# Substitutions in a nanobody against a Nocardia DUF222 protein

The target is a DUF222 domain-containing protein from Nocardia, possibly a single domain of it.

Target sequence: MALDITAELITSDITPEYARYFPTNQGGHWLLSWLPEIPLTREQAINGMVLDETLSDPHLTDTATAMELAAHRARTLGTTLAAVVIRLSIRILEREAPEPPTPIPPPMTPSQPPEPIPTP

Starting nanobody, numbered sequentially: QVQLQESGGGLVQSGGSLRLSCAASRNISYMFNAGWYRQAPGNQRELVASITLRGIMHYVDSVKGRFTISRDIAENTVYLQMNSLNPEDTAVYYCKGIVVEDFDVSPYWGKGTQVTVSS

The predicted pose of the binder on its target:
């Protein structure tokens, strides 16, 4: 399992969850696809993506250490392991539900870069 | 309190098949991740197979191609189909699940079910 980290997008090779950067005139923040209501730093977004991959790992049941690390990562996001697991469970089960009536558009960055590049 | 209950163990001849089931005692809980472990006399408990809610699976090499883990999310049940059994598969088989109950997430072990494979 591995993350692909760019300046504006973090994706996973094992889950459909992602993190996306949203620039503003006064800086910006990251959002996780499964925790969109909490603006995050880049480090927090990476931790959230690592947490999702950890919880998707079939080896999670092998060690108490993996559960403790997952709980720690949840705390860095201002949430709990239980809240994360419930939230991800809902998203997983909704993806296995019968076809939705309208496709959800793929995630996109805003149409503009963080700062406009001056033209000549 | 949440309890995991295994069933489906027993005595089977070499080359035979068994299907183990693991169900959570309270219907309001569900398992996020689950695994099957086994322990033969004199050995440490070892992982056999595991499955996540996403359906990502892992098997130890000694059972690949013979054992299949699966789950029924609606019934809160995890299965282990064991085919082509041999005497070295003889062990007590335990279920372990990461169980979600209300706002709590915790690992639980089942009590175990004996599997005995005669030659």
């Amino acid at each position: 399992m591995a993350l692909d980290i760019t300046a504006e997008l973090i994706t996973s090779d094992i889950t459909p969850e992602y993190a996306r950067y949203f620039p503003t005139n006064q800086g910006g923040h990251w959002l996780l696809s499964w925790l969109p209501e909490i603006p995050l730093t880049r480090e927090q977004a990476i931790n959230g993506m690592v947490l999702d991959e950890t919880l998707s790992d079939p080896h999670l049941t092998d060690t108490a250490t993996a559960m403790e690390l997952a709980a720690h990562r949840a705390r860095t996001l201002g949430t709990t392991l239980a809240a994360v697991v419930i939230r991800l469970s809902i998203r997983i089960l909704e993806r296995e539900a019968p076809e939705p009536p309208t496709p959800i558009p793929p995630p996109m960055t805003p149409s503009q870069p963080p700062e406009p590049i001056p033209t000549p | 309190q949440v309890q995991l209950q295994e069933s489906g163990g027993g005595l089977v001849q070499s080359g035979g098949s068994l299907r183990l089931s693991c169900a959570a005692s309270r219907n309001i809980s569900y398992m996020f991740n689950a695994g099957w472990y086994r322990q033969a006399p004199g050995n440490q408990r070892e992982l056999v197979a595991s499955i996540t809610l996403r359906g990502i699976m892992h098997y130890v090499d000694s059972v690949k191609g013979r054992f299949t883990i699966s789950r029924d999310i609606a019934e809160n049940t995890v299965y282990l189909q064991m085919n082509s059994l041999n005497p070295e598969d003889t062990a007590v088989y335990y279920c372990k699940g990461i169980v979600v109950e209300d706002f709590d997430v915790s690992p639980y072990w089942g009590k175990g079910t004996q599997v005995t494979v005669s030659s």

All structures and outcomes here are computed predictions, untested by experiment.

## p.Arg54Met and p.Lys96Asn

The binder's Arg54 (CDR2) forms a salt bridge with target Asp52 and hydrogen-bonds to target Ser56, while its Lys96 (CDR3) hydrogen-bonds to target Thr61. For this design, we'd expect much weaker binding than for its parent, the starting nanobody. Met54 lies against target Thr15, Pro16 and Ile92, and Asn96 only grazes Thr61. Losing polar bonds at both sites may explain the drop.

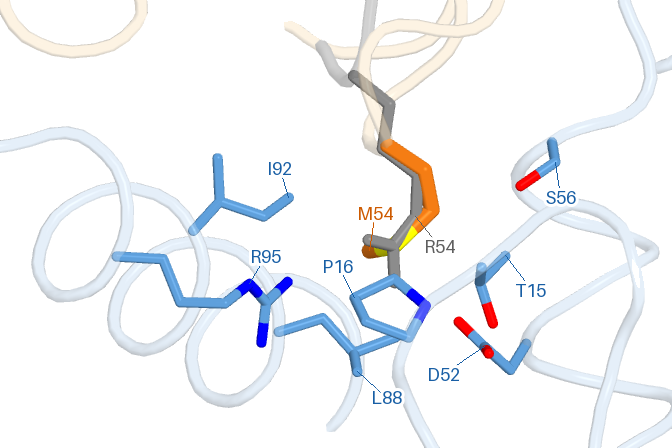
p.Arg54Met near target Asp52, Ser56 and Ile92, with the old side chain gray, the new one orange and target residues blue. Throughout, dashed lines are the polar contacts of just the one model drawn; the discussion ignores those that don't recur across predictions.

## p.Tyr30His, p.Asn33Pro and p.Ala34Tyr

In CDR1, Tyr30 hydrogen-bonds to target Ser89, while Asn33 and Ala34 brush target Thr61. Following these substitutions, the target is predicted to be bound far less well. No reliable pose emerges; a rigid proline beside a bulky tyrosine could distort the loop.

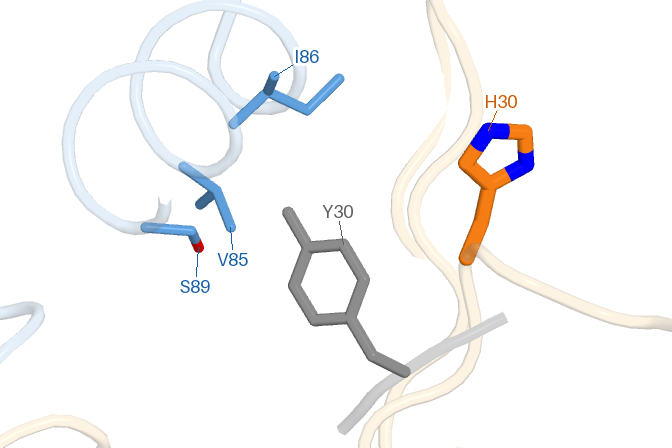
p.Tyr30His laid onto the parent's pose, near target Val85, Ile86 and Ser89.

## p.Asn33Arg and p.Arg54Ile

Asn33 lightly touches target Leu55 and Asp57, and Arg54 pairs with target Asp52. Predicted affinity falls steeply. Arg33 bonds to the target backbone at Leu55 and Asp57, but Ile54 cannot form a salt bridge, and the pose shifts. The new bonds apparently fail to compensate.

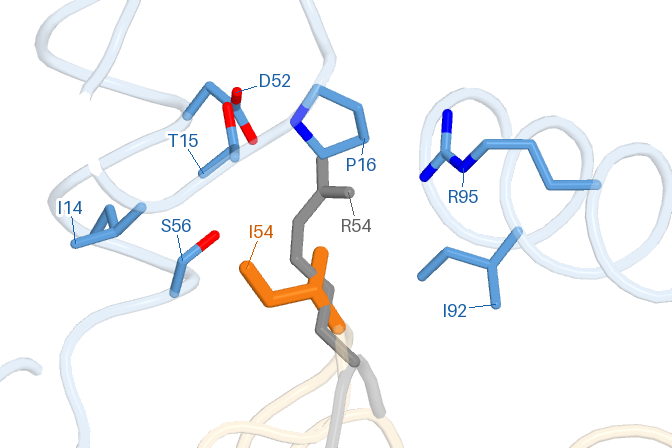
p.Arg54Ile near target Thr15, Asp52, Ser56 and Ile92.

## p.Thr52Asn and p.Ile56Lys

Both old CDR2 residues rest against target Ser56 and Pro58. The modelled grip tightens, and this design becomes the parent. In a shifted pose, Asn52 adds a hydrogen bond to the backbone of target Ser56, while Lys56 has no lasting contact. The bond may help, though neither substitution is tested alone.

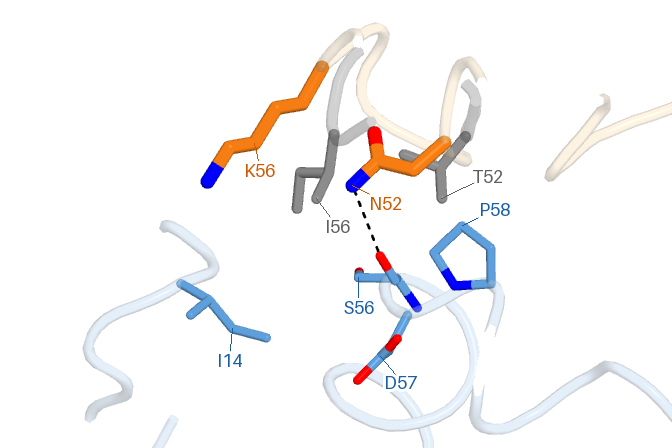
p.Thr52Asn and p.Ile56Lys near target Ser56, Asp57 and Pro58.

## p.Tyr30Phe, p.Arg54Leu and p.Asp104Glu

Tyr30 now lies against target Val85 and Ser89, Arg54 still pairs with target Asp52, and Asp104 (CDR3) has no steady partner. This design is predicted to bind more tightly, so all three substitutions carry forward.

Phe30 keeps the ring's contacts, Leu54 meets target Ile14, Thr15, Ser56 and Ile92, and Glu104 skims target Ala82. Binder Arg71 also gains a salt bridge to target Glu96. That bridge and the nonpolar packing may offset the lost Asp52 pairing, which is evidently dispensable here.

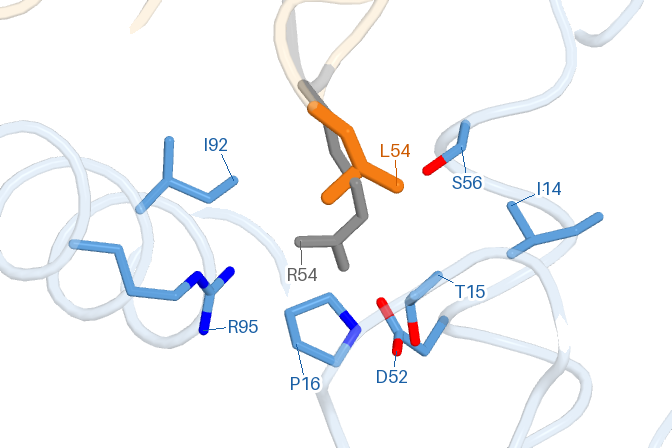
p.Arg54Leu near target Ile14, Thr15, Asp52 and Ile92.

## p.Asn33His, p.Leu54Arg and p.Met57Arg

In the parent, Asn33 bonds to the backbone of target Leu55 and Asp57, Leu54 sits against target Ile14 and Ile92, and Met57 (CDR2) has no stable contact. We'd expect this variant to bind more weakly. The pose moves, His33 meets target Thr61, and Arg57 grazes target Pro58. Arg54 regains target Asp52, perhaps too little to repay the lost backbone bonds and binder Arg71's lost salt bridge.

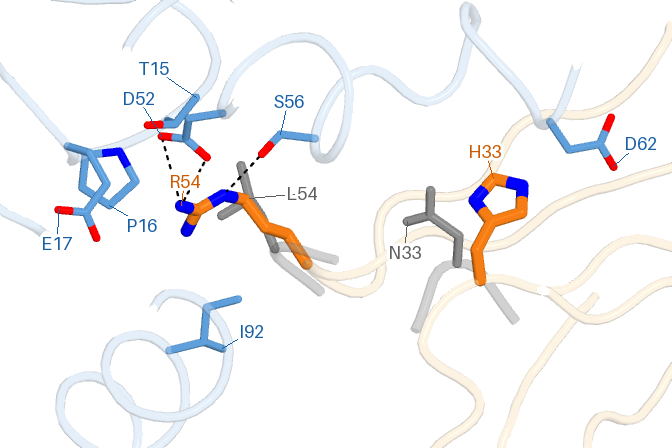
p.Leu54Arg and p.Asn33His near target Asp52, Ser56 and Asp62.

## p.Leu54Gly and p.Val100Thr

Leu54 reaches four target residues, and Val100 (CDR3) covers target Ala82, Val85 and Ile86. After these substitutions, the target should be held far less well, according to the prediction. Gly54 hardly reaches target Ile92, and Thr100 loses Ile86. Both changes remove nonpolar surface, a likely cost against these hydrophobic helix residues.

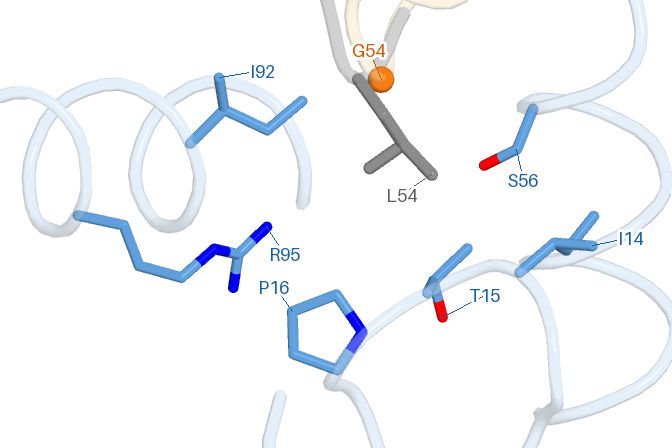
p.Leu54Gly near target Ile14, Thr15, Ser56 and Ile92.

## p.Asn33His, p.Leu54Arg and p.Ile98Phe

Asn33 bonds to the target backbone, Leu54 contacts target Ile92, and Ile98 (CDR3) touches target Leu60 and Thr61. Computed affinity improves, making this the new parent.

The pose shifts so that His33 and Phe98 both press on target Thr63 and Met67, with binder Phe32 joining them at Met67. Arg54 again pairs with target Asp52. Aromatic rings pack well against methionine, which suggests a reason for the gain. The earlier His33/Arg54 design had Ile98 and Arg57, so the difference lies in gaining Phe98, keeping Met57, or both.

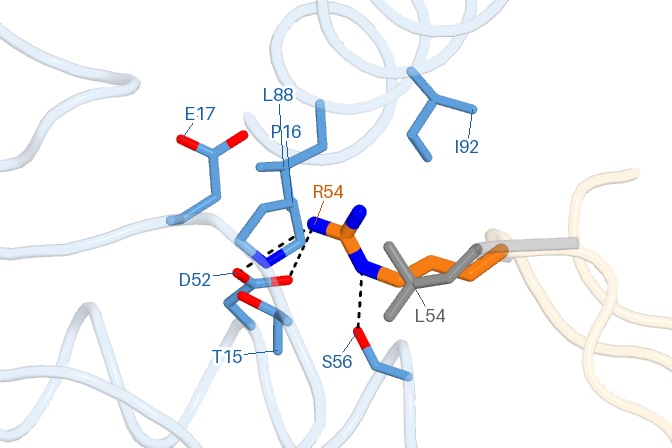
p.Leu54Arg near target Thr15, Asp52, Ser56 and Ile92.

## p.Asn52Asp, p.Met57Thr and p.Phe98Leu

Asn52 bonds to target Ser56, Met57 brushes target Pro58, and Phe98 covers target Thr63 and Met67. The predicted grip loosens greatly. Binder Asp52 still bonds to Ser56, and Thr57 has no steady partner. Leu98 keeps Met67, but in the shifted pose binder Phe32 and His33 both leave it, suggesting that the aromatic cluster depends on Phe98.

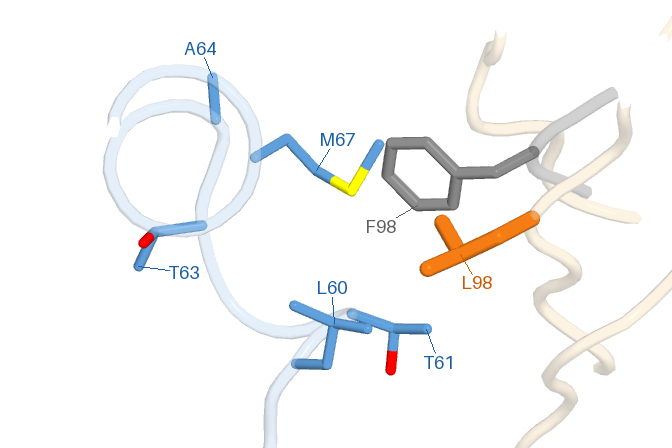
p.Phe98Leu near target Leu60, Thr61, Thr63 and Met67.

## p.Asn52Thr and p.Arg54Ile

Both old residues hydrogen-bond to target Ser56, and Arg54 also contacts target Asp52 and Ile92. This variant is modelled to bind more loosely. Thr52 keeps the backbone bond, so the likelier cost is Ile54, which loses both the salt bridge and the packing against Ile92.

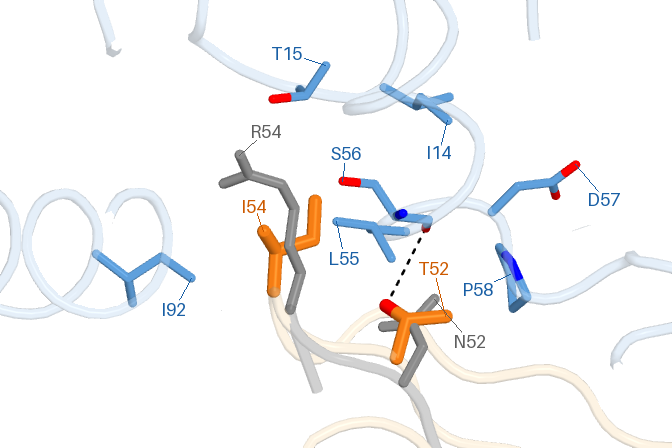
p.Arg54Ile and p.Asn52Thr near target Thr15, Ser56, Pro58 and Ile92.

## p.Arg54Leu and p.Phe98Thr

Arg54 pairs with target Asp52, and Phe98 rests on target Thr63 and Met67. We'd expect binding far weaker than the parent's. The variant cannot be placed with confidence. Since Leu54 served in an earlier parent, suspicion falls on the small, polar Thr98, although the pose has changed since then.

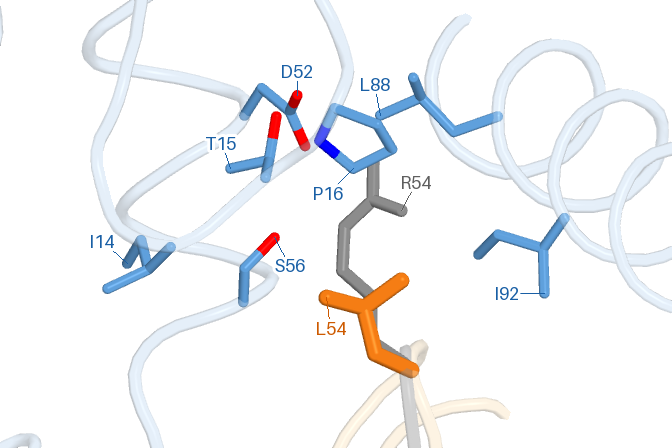
p.Arg54Leu laid onto the parent's pose, near target Asp52, Ser56 and Ile92.

## p.Phe32His, p.Leu53Phe and p.Phe98Tyr

Phe32 (CDR1) spans target Met67 and Val85, Leu53 (CDR2) nestles among target Leu55, Leu88 and Ile92, and Phe98 meets Met67. With these substitutions, the target is predicted to be bound much less well. No dependable pose results. Added polarity near Met67 or crowding around binder position 53 could be responsible.

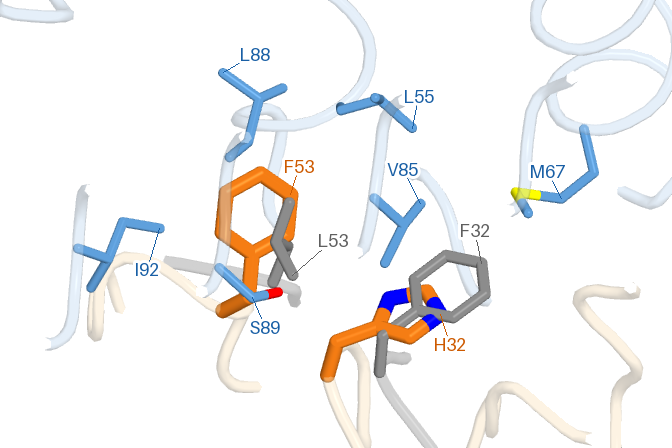
p.Leu53Phe and p.Phe32His near target Leu55, Met67, Val85 and Leu88.

## p.Asn52Ser, p.Leu53Trp and p.Arg54Tyr

These CDR2 neighbours contact target Ser56, Leu88 and Asp52, respectively. Predicted affinity drops sharply. Ser52 keeps the backbone bond, Trp53 extends to target Val85, and Tyr54 hydrogen-bonds to target Asp52. The local contacts do not explain the loss, but binder His33 leaves target Thr63 and Met67, so the added bulk may disturb packing elsewhere.

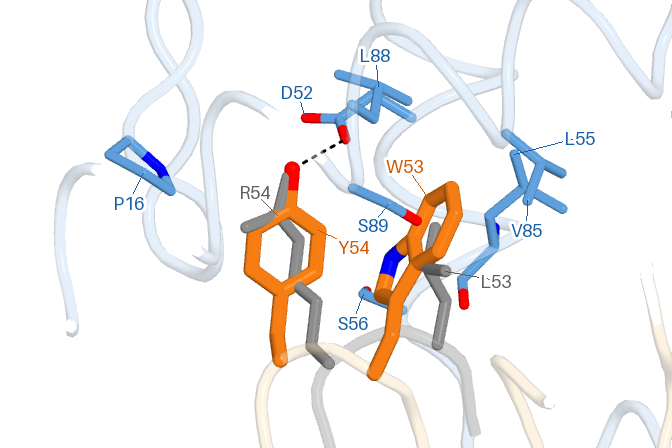
p.Arg54Tyr and p.Leu53Trp near target Asp52, Leu55, Val85 and Leu88.

## p.Phe32Val, p.His58Arg and p.Phe98Leu

Both phenylalanines touch target Met67, and His58 (CDR2) hydrogen-bonds to target His59. The computed grip slackens considerably. Val32 only skims target Val85 and Ser89, Arg58 loses the hydrogen bond, and Leu98 loses target Thr63. Removing two rings probably dismantles the cluster around Met67.

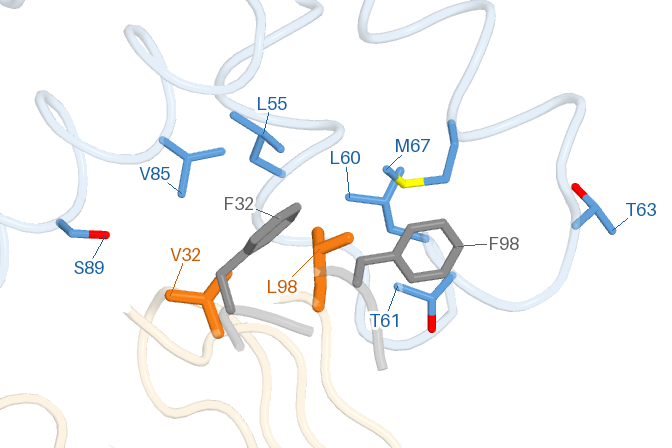
p.Phe98Leu and p.Phe32Val near target Thr63, Met67 and Val85.

## p.Asn52Ser, p.Lys56Arg and p.Phe98Leu

Asn52 bonds to target Ser56, Lys56 now leans on target Pro58, and Phe98 covers target Thr63 and Met67. This design is predicted to bind less tightly. Ser52 retains the bond and Arg56 reaches target Ile14, yet binder Phe32 and His33 again leave Met67. Every Leu98 design pulls His33 away, which points to the missing ring.

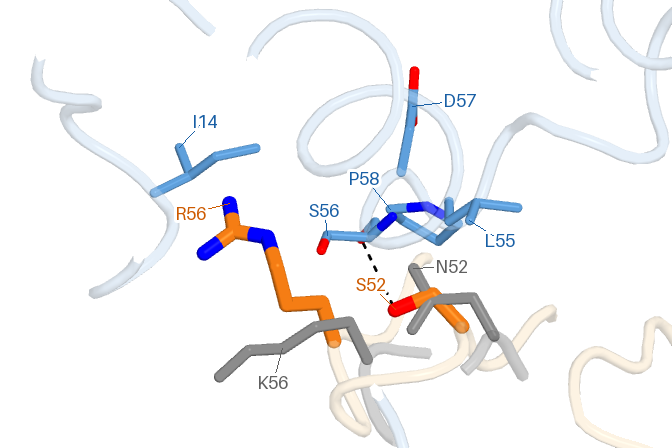
p.Asn52Ser and p.Lys56Arg near target Ile14, Ser56 and Pro58.

## p.Phe30Met, p.His33Ala and p.Phe103Pro

Phe30 contacts target Val85 and Ser89, His33 contacts target Thr63 and Met67, and Phe103 (CDR3) grazes target Thr80 and Ala82. Here we'd expect weaker binding. Pro103 brings backbone hydrogen bonds to Thr80 and Ala82, but Met30 loses Val85 and Ala33 has no steady contact. The lost CDR1 packing seems to outweigh the gain.

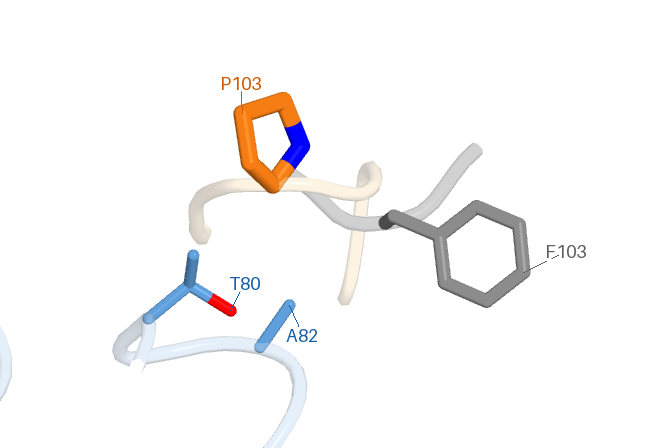
p.Phe103Pro near target Thr80 and Ala82.

## p.Leu53Asp, p.Arg54Lys and p.Met57Leu

Leu53 sits among target Leu55, Leu88 and Ile92, Arg54 pairs with target Asp52, and Met57 brushes target Pro58. Following these changes, the target is predicted to be bound far more weakly. No trustworthy pose appears. Placing the charge of Asp53 in a hydrophobic patch is the most plausible cause, though it is not isolated.

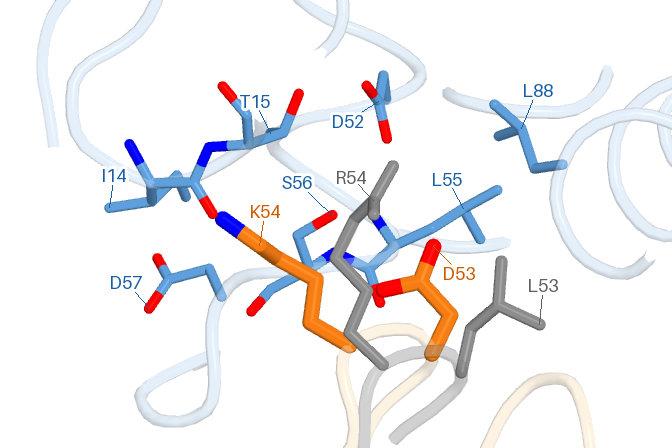
p.Arg54Lys and p.Leu53Asp laid onto the parent's pose, near target Asp52, Leu55 and Leu88.

## The final design and what the target favors

The best design carries p.Tyr30Phe, p.Asn33His, p.Thr52Asn, p.Ile56Lys, p.Ile98Phe and p.Asp104Glu, with Arg54 restored. It is predicted to bind far better than the starting nanobody, through a confidently modelled interface.

Final sequence: QVQLQESGGGLVQSGGSLRLSCAASRNISFMFHAGWYRQAPGNQRELVASINLRGKMHYVDSVKGRFTISRDIAENTVYLQMNSLNPEDTAVYYCKGFVVEDFEVSPYWGKGTQVTVSS

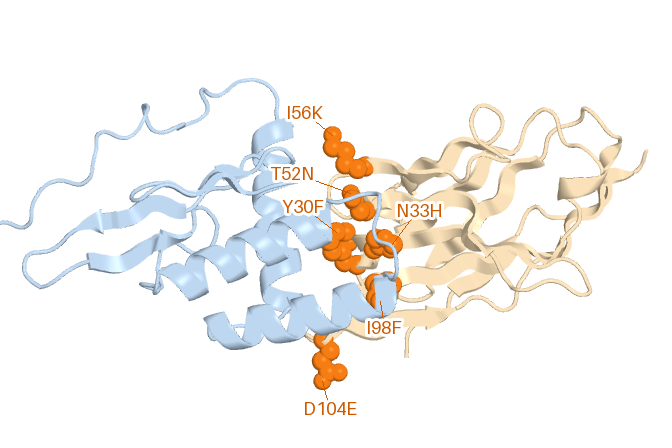
The final complex, with the target pale blue, the binder pale orange and side chains that differ from the start as orange spheres.

The predictions favor a cluster of binder rings, Phe32, His33 and Phe98, around target Met67, with the latter two also covering target Thr63. They also favor nonpolar side chains along the target helix from Leu81 to Ile92, supplied by binder Phe30, Leu53, Val100 and Val105.

CDR2 provides the polar contacts: Asn52 to the backbone of target Ser56, His58 to target His59, and Arg54 to target Asp52. Leucine also works at binder position 54 in one setting, where it keeps the packing against target Ile92.

The predictions argue against shrinking the rings or making them more polar, placing charge or extra bulk at binder position 53, and removing the side chain at 54. Because every design combines substitutions, these preferences remain inferences.